# Reshaping a nanobody interface against NudF

The starting design is a nanobody (VHH) modelled against NudF from Lactobacillaceae. Every structure and every effect on binding described here is a computed prediction, with no measurement behind it.

Target sequence: MILAGTSRPKCYLYCTRLTRRRATFCGKLSIVYEMRGLDAVLAPLTNRGKIISEKEVFQGRIFSVSQRQIHTPDGLTVERDVVTHIPAVVVLALTPDRQQALLNVEYRAGINAESYSLPAGLLDPGETALEAAVREVKEETGYVLTQPQAMTQVSTSEGFSSETNTLAWGIVDPNDRGHQHFDRDEFVNSKLVPFTDIVAAVKDGTIHAGQAVAAVTYYLSFLQK

Starting nanobody: QVQLQESGGGLVQAGGSLRLSCAVSGSTFGILYIGWYRQAPGKQREFVASIALGGRLYYRDSVKGRFTISRDNAKNTVYLQMNSLKPEDTAVYYCNAKAPDYDEPLGYINYWGQGTQVTVSS

Predicted starting complex, target first:
Amino acid sequence: MILAGTSRPKCYLYCTRLTRRRATFCGKLSIVYEMRGLDAVLAPLTNRGKIISEKEVFQGRIFSVSQRQIHTPDGLTVERDVVTHIPAVVVLALTPDRQQALLNVEYRAGINAESYSLPAGLLDPGETALEAAVREVKEETGYVLTQPQAMTQVSTSEGFSSETNTLAWGIVDPNDRGHQHFDRDEFVNSKLVPFTDIVAAVKDGTIHAGQAVAAVTYYLSFLQK
Amino acid sequence: QVQLQESGGGLVQAGGSLRLSCAVSGSTFGILYIGWYRQAPGKQREFVASIALGGRLYYRDSVKGRFTISRDNAKNTVYLQMNSLKPEDTAVYYCNAKAPDYDEPLGYINYWGQGTQVTVSS
């Protein structure tokens, strides 16, 4: 959410990256670096696309599909298939020493295969993403997530789908595990495993669930001390 | 875009029933949830019941078994049937619809009706 950086008005740049250079002081320029948003670097078009009409063509359990007619910013009228999808949360759940994390493996209908992933699920109405994180970790794994925090939110396929996932993290006590799978119709196997094994599996592509990859790499890049 | 108008509130004795209606107009496409919240004086607005995209129903624990949410697509109306009413159910009831908010990633665009008063006397 924050566009870069830190720090003192006089010497800093960040964001999550080096996006800033500094002229220093003491016989030097007395210039103060400012953190800039992307709008200051590249402004979005002001004449955005406009939905002219829409028609629902399919209603499923967790998404619907519509056909939209859209006036594009360059004056065309186009038809697009658009998915409206319930948002979800994905959770990197770590032990207090950060040495272990929860790993799931489950069948995924979209790829017709077992897939390694992190605990995840759809948001219920009236629930914050962090409340959903606590609920989903408990339901899927039996562990109690504490100190839940948001990392960021990602779109999964924004070219045609409204789906967003909140990436969250928090702490689980490795010695405090309750029941899994109560009231759910899922085939989920879960276990605390060395976090280094998860990192290696992300690196070599064994874990390819995009939101899991994003959560692990976001944590390693921006949150790990 | 979507517009919501509640009706059906009123005064009822404990143990009685009321049916709230939410007339839905404008575009309902893109709505993830549509349902009911309530707010008693001096308290925060709280979730009551909702219909998710795809028809799954959700209820606050304290109203399960007493309240029923339903939708009549032909009439573009969402209903909240409230049975076995208790004084604790006294509140202004609001119809709510939620859509994705791509400009504020951790939130929804919320649409609210004006509210309808429900008063349950002992």
């Amino acid at each position: 959410m924050i566009l870069a950086g830190t720090s003192r008005p006089k010497c800093y740049l960040y964001c999550t990256r080096l996006t800033r250079r500094r002229a220093t002081f003491c016989g030097k320029l007395s210039i103060v670096y400012e953190m800039r948003g992307l709008d200051a670097v590249l402004a979005p078009l002001t004449n955005r696309g406009k939905i002219i009409s829409e028609k629902e063509v399919f209603q499923g359990r967790i998404f619907s599909v519509s056909q939209r007619q859209i006036h594009t910013p360059d004056g065309l009228t186009v038809e697009r298939d658009v998915v409206t999808h319930i948002p979800a949360v994905v959770v990197l759940a770590l032990t207090p020493d950060r040495q272990q994390a929860l790993l799931n493996v489950e069948y995924r209908a979209g790829i017709n295969a077992e897939s390694y992933s992190l605990p995840a699920g759809l948001l219920d109405p009236g629930e914050t993403a962090l409340e959903a994180a606590v609920r989903e970790v408990k339901e899927e794994t039996g562990y109690v997530l504490t100190q839940p925090q948001a990392m960021t939110q990602v779109s999964t396929s924004e070219g045609f789908s409204s789906e967003t996932n909140t990436l969250a993290w928090g702490i689980v006590d490795p010695n405090d595990r309750g029941h899994q799978h109560f009231d759910r119709d899922e085939f989920v196997n879960s276990k605390l495993v060395p976090f280094t094994d998860i990192v290696a599996a992300v690196k070599d592509g064994t874990i390819h669930a995009g939101q899991a990859v994003a959560a692990v790499t976001y944590y390693l890049s921006f949150l790990q001390k | 875009q979507v517009q919501l108008q509640e009706s059906g509130g009123g005064l009822v004795q404990a143990g009685g029933s009321l049916r709230l209606s939410c007339a839905v107009s404008g575009s309902t496409f893109g709505i993830l949830y549509i349902g009911w919240y309530r707010q008693a004086p001096g308290k925060q607005r709280e979730f009551v019941a909702s219909i998710a995209l795809g028809g799954r129903l959700y209820y606050r624990d304290s109203v399960k078994g007493r309240f029923t949410i339903s939708r009549d697509n032909a009439k573009n109306t969402v209903y909240l049937q409230m049975n076995s009413l208790k004084p604790e159910d006294t509140a202004v009831y609001y119809c709510n619809a939620k859509a994705p908010d791509y400009d504020e990633p951790l939130g929804y665009i919320n649409y609210w009706g004006q509210g309808t008063q429900v008063t349950v006397s002992s």

Residues are numbered sequentially along each chain, without an antibody numbering scheme.

The nanobody sits across several strands and loops of NudF. In CDR1, F29 lies against target E54 and E56, and L32 against target H85 and I86. Its neighbour Y33 hydrogen-bonds to the backbone of target L123 and touches target D124 and P125. Framework F47 and the CDR2 residues S50 and Y58 also gather around that proline, while L53 of CDR2 meets a hydrophobic patch formed by target I62, F63 and I86.

In CDR3, P100 and Y102 touch target S162, P105 and L106 make backbone hydrogen bonds to target Q153, and Y108 rests on target P87. This design is the first running best, and each new one is built from the running best of the moment.

## Design 1: Y33L

Y33L underperforms the starting design in silico. The binder's tyrosine offers a ring to target D124 and P125 and a hydrogen bond to the L123 backbone, whereas the leucine variant cannot be placed reliably. Leucine is shorter and lacks a flat face, so it probably covers this proline-bearing loop less well. Y33 stays.

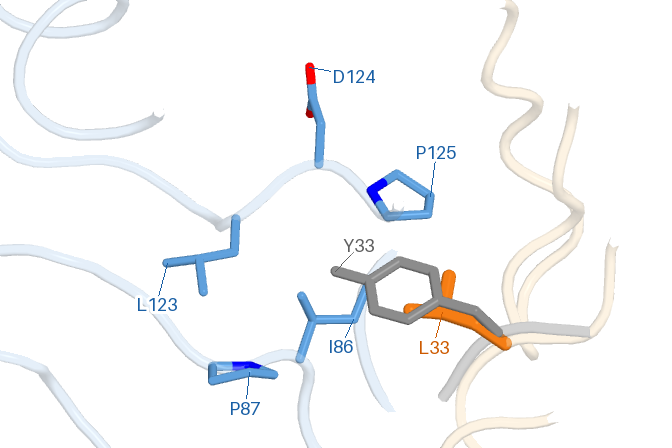
Y33L beside target L123, D124 and P125, with the old side chain in gray, the new one in orange and target residues in blue. Here and below, any dashes link polar atoms that lie close in one sampled model; the text counts only contacts that most of the models share.

## Design 2: L32Q

With L32Q, the nanobody is predicted to bind more weakly. The CDR1 leucine lies against target H85 and I86, and with glutamine the model finds no dependable arrangement. A polar amide is costly to strip of water, and a neighbour such as isoleucine likely offers little in return. The change is dropped.

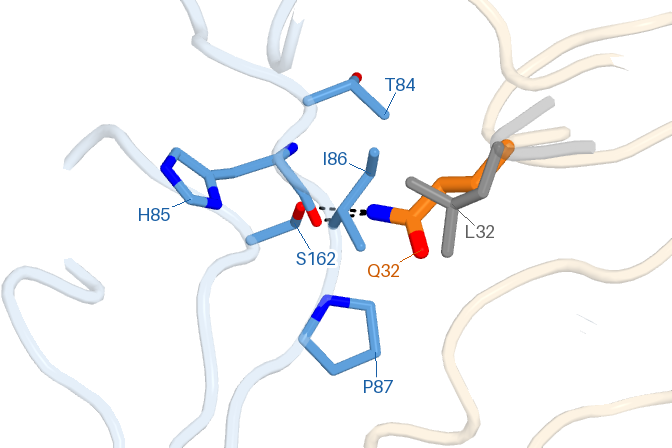
L32Q near target T84, H85 and I86.

## Design 3: G30L/P105R

G30L/P105R scores below the running best. Binder G30 only grazes target T84, while P105 contacts target Q153 and hydrogen-bonds to it through the backbone. The variant's placement is uncertain. Leucine might crowd CDR1, or arginine might loosen a CDR3 turn held by proline, but the two effects cannot be separated. The starting design remains the running best.

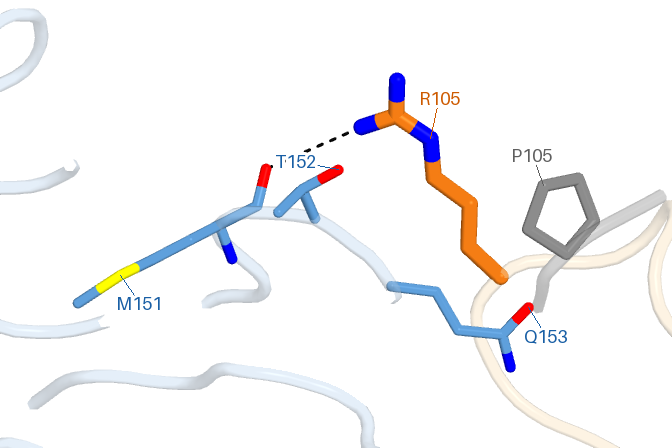
P105R near target M151, T152 and Q153.

## Design 4: Y33F/L53I

Y33F/L53I outperforms the starting design in silico. At binder position 33, phenylalanine gives up the hydrogen bond to target L123 and the contact with D124, keeps P125 and reaches I86. At position 53, isoleucine holds on to target I62 and F63 but loses I86. Framework F47 gains a contact with target G126.

The tyrosine's hydrogen bond is evidently dispensable here, and a nonpolar ring may suit the surface between target I86 and P125. Neither change can be credited alone, and both pass into the new running best.

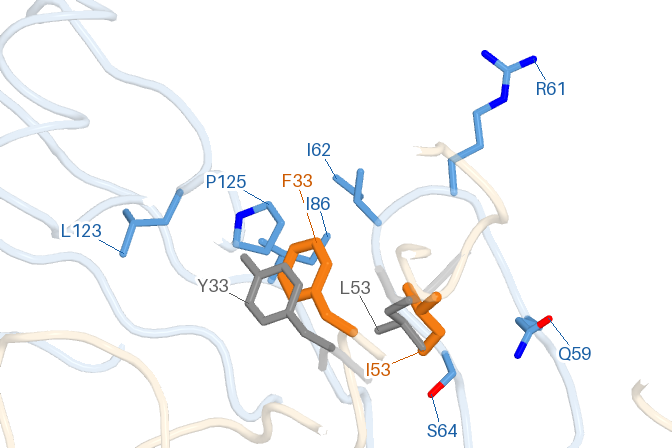
Y33F/L53I among target Q59, I62, I86, L123 and P125.

## Design 5: I53A

The I53A variant is less likely to bind, by the model. Isoleucine extends from CDR2 to target I62 and F63, but with alanine no clear binding mode emerges. A lone methyl group is probably too small to cover these hydrophobic side chains. I53 is retained.

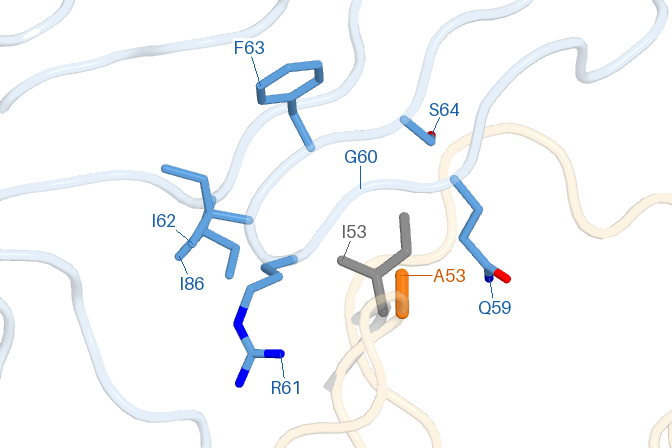
I53A facing target I62, F63 and I86.

## Design 6: F29N/G54D

F29N/G54D scores far below the running best. Binder F29 spans target E54, K55 and E56, whose side chains have nonpolar stems that a ring can lie on. Binder G54 just brushes target G60 and R61. After the changes, the model cannot settle on a pose. Losing the ring could be responsible, as could forcing a charged side chain into a tight glycine position. Both changes are discarded.

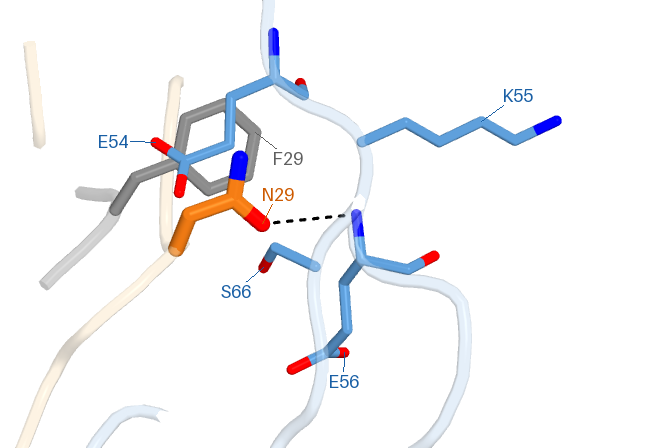
F29N beside target E54, K55 and E56.

## Design 7: L32Q

L32Q, now on the Y33F/L53I background, is predicted to bind much more weakly than the running best. Here the binder's leucine touches target T84 as well as H85 and I86, and glutamine again leaves the complex without a trustworthy pose. The same direction on two backgrounds supports a preference for a nonpolar side chain. L32 stays.

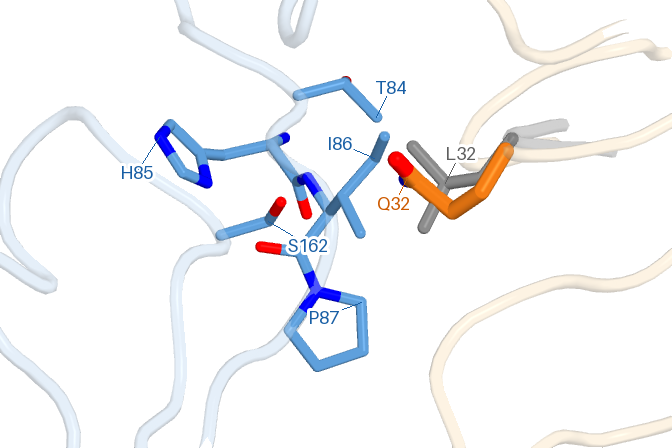
L32Q with target T84, H85, I86 and P87.

## Design 8: Y58K

Y58K underperforms the running best in silico. The CDR2 tyrosine covers target D124 and P125, while lysine keeps only P125. Elsewhere, binder F33 gains a contact with target D124, and binder R56 forms a salt bridge to it.

A positive charge looks attractive beside an aspartate, yet the lysine itself does not pair with it. The new contacts apparently fail to make up for the lost ring, and Y58 is kept.

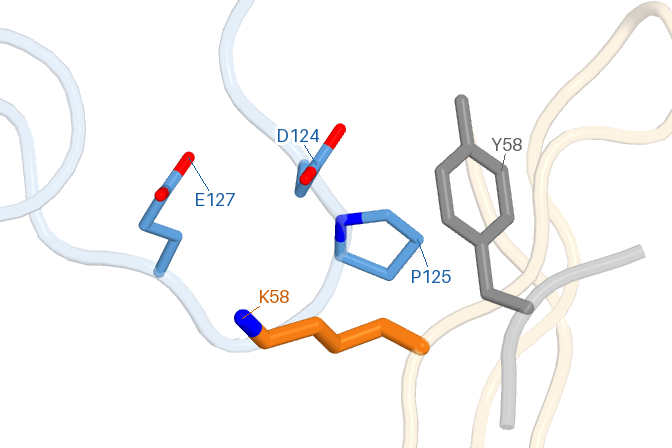
Y58K near target D124, P125 and E127.

## Design 9: P100V

P100V is predicted to bind more tightly. The CDR3 proline touches target T84 and S162, and valine keeps only S162, so the local contacts do not explain the gain.

The nanobody also shifts on the target. Its I53 picks up target T84 and I86, and its Y102 reaches target R68. Meanwhile F29 loses target K55, L32 loses target T84, and F47 loses target G126. Removing proline's backbone constraint may let the loops seat more favorably. This design becomes the running best.

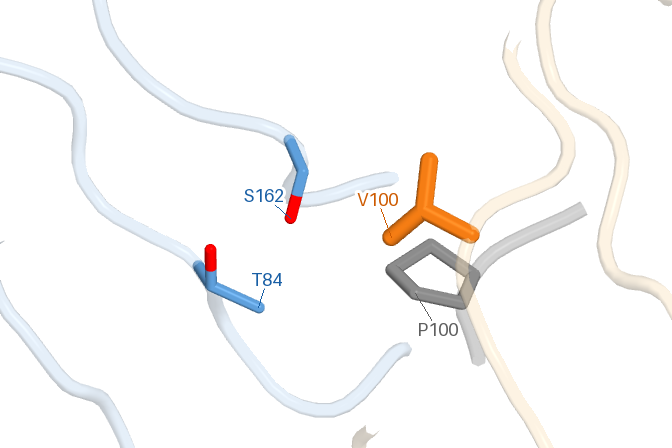
P100V beside target T84 and S162.

## Design 10: L32E/G54A

L32E/G54A is far less likely to bind, by the model. Beforehand, binder L32 rests against target H85, and binder G54 skims target Q59, G60 and R61. The variant has no reliable placement. A charge at position 32 would plausibly fare poorly, as glutamine does, but even alanine might crowd position 54. The blame cannot be assigned, and neither change is kept.

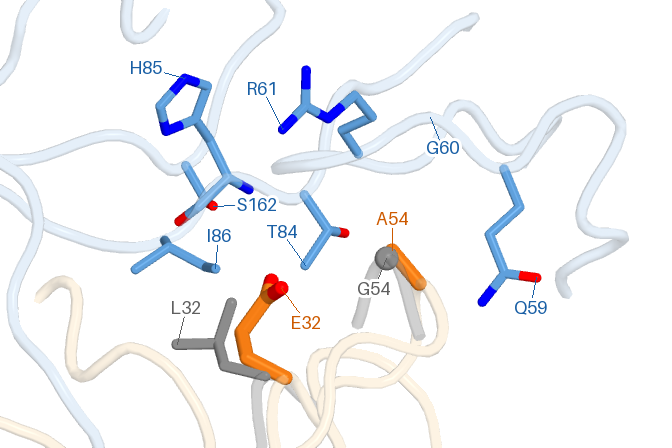
L32E/G54A laid onto the earlier design's pose, near target Q59, G60, R61, H85 and I86.

## Design 11: I53G/Y58H

In silico, I53G/Y58H underperforms the running best by a wide margin. Binder I53 now nestles among target I62, F63, S64, T84 and I86, with a backbone hydrogen bond to target Q59, and binder Y58 covers target D124 and P125. The variant yields no convincing complex. Glycine removes the hydrophobic side chain and histidine supplies a smaller, more polar ring, so either or both may contribute. The running best is unchanged.

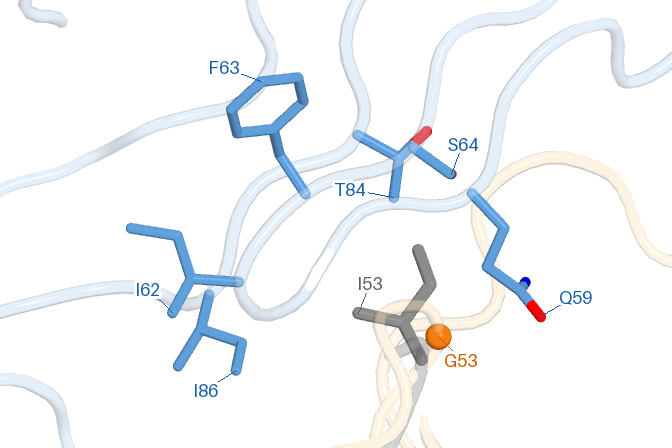
I53G among target Q59, I62, F63, S64, T84 and I86.

## Design 12: F33W

F33W scores above the running best. The binder's phenylalanine touches target I86 and P125, and tryptophan keeps both while extending to P87, L123 and D124. The larger ring system seems to fill the space between these two target loops more completely. W33 is carried into the new running best.

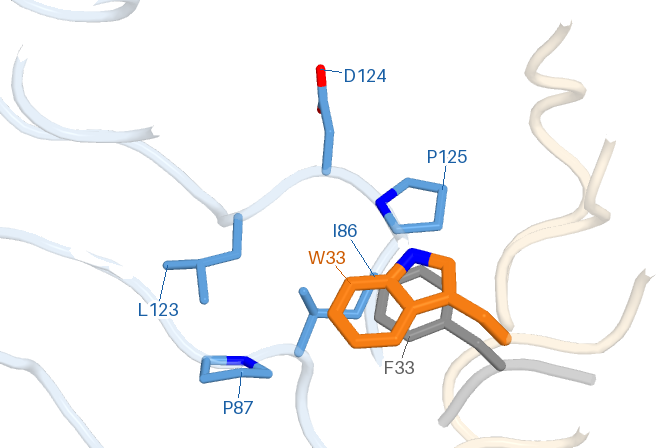
F33W amid target I86, P87, L123, D124 and P125.

## Design 13: Y108W

Y108W is predicted to bind far more weakly. The CDR3 tyrosine contacts target P87 and T164 and hydrogen-bonds to the threonine. Tryptophan keeps P87 and reaches target L123, but loses T164 altogether.

The pose moves too: binder F29 gains target I51, but binder L32 loses target H85 and I86, and binder I53 loses target I62. The bulkier ring probably both forfeits a well-placed hydrogen bond and pushes other loops off their hydrophobic partners. Y108 stays.

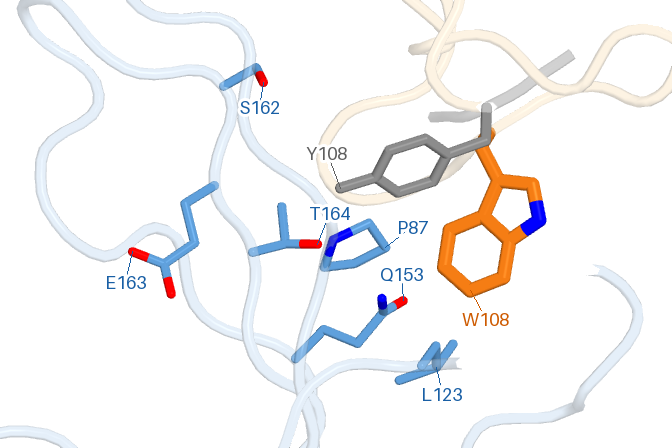
Y108W near target P87, L123 and T164.

## Design 14: W33F/K98Y

W33F/K98Y outperforms the running best in silico and replaces it. Back at binder position 33, phenylalanine keeps target I86, D124 and P125 but gives up P87 and L123. In CDR3, K98 has no persistent target contact, and tyrosine only brushes target P87.

This design differs from design 9 by K98Y alone, and it scores above design 12, which itself scores above design 9. K98Y therefore helps alongside F33, although so light a contact does not explain why. Whether it would also help alongside W33 is untested.

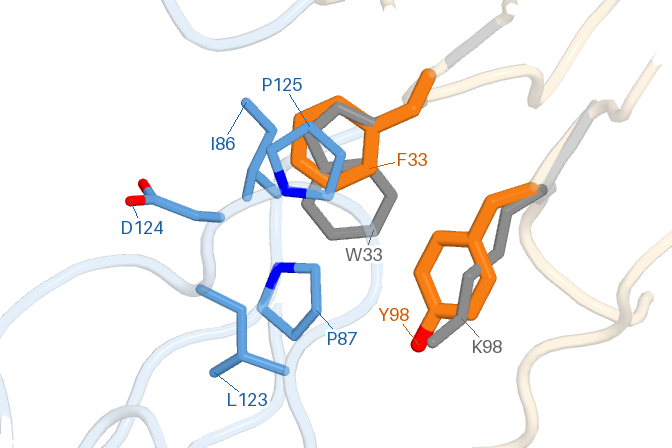
W33F/K98Y near target I86, P87, L123, D124 and P125.

## The resulting nanobody

Design 14 is the best overall. It carries Y33F/L53I/K98Y/P100V relative to the start, scores far above it, and has a confidently modelled interface.

Final sequence: QVQLQESGGGLVQAGGSLRLSCAVSGSTFGILFIGWYRQAPGKQREFVASIAIGGRLYYRDSVKGRFTISRDNAKNTVYLQMNSLKPEDTAVYYCNAYAVDYDEPLGYINYWGQGTQVTVSS

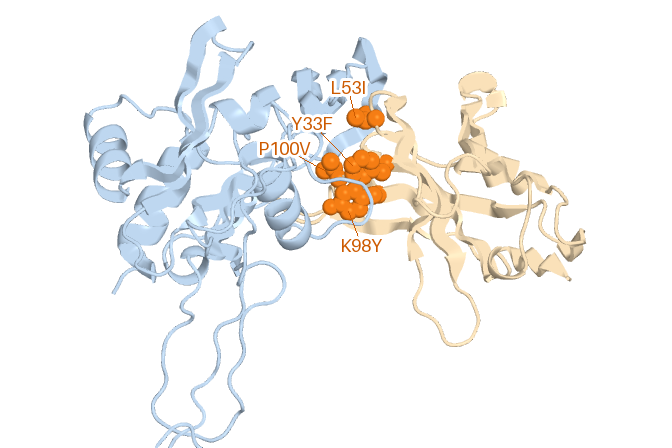
The whole final complex, with the target in pale blue, the binder in pale orange and side chains that differ from the start as orange spheres.

## What NudF wants from a binder

The predictions favor nonpolar side chains around target I62, F63, H85 and I86: leucine at binder position 32 and a sizeable aliphatic residue such as isoleucine at 53. Around target D124 and P125 they favor rings, with phenylalanine or tryptophan at binder position 33 and tyrosine at 58, supported by framework F47. Binder F29 covers the strand from target E54 to E56, though it is never changed on its own.

In CDR3, the model favors valine over proline at 100, tyrosine over lysine at 98 when F33 is present, and tyrosine at 108. Polar contacts complete the final interface: binder Y108 hydrogen-bonds to target T164 and the S162 backbone, Y102 to target R68, the L106 backbone to target Q153, and framework Y37 to the backbone of target G126.

The predictions argue against a polar residue at binder position 32, a small one at 53, leucine at 33, lysine at 58 and tryptophan at 108. Replacements of G30, G54 and P105 fare poorly only in combination with other changes, so the case for keeping each of them is weaker.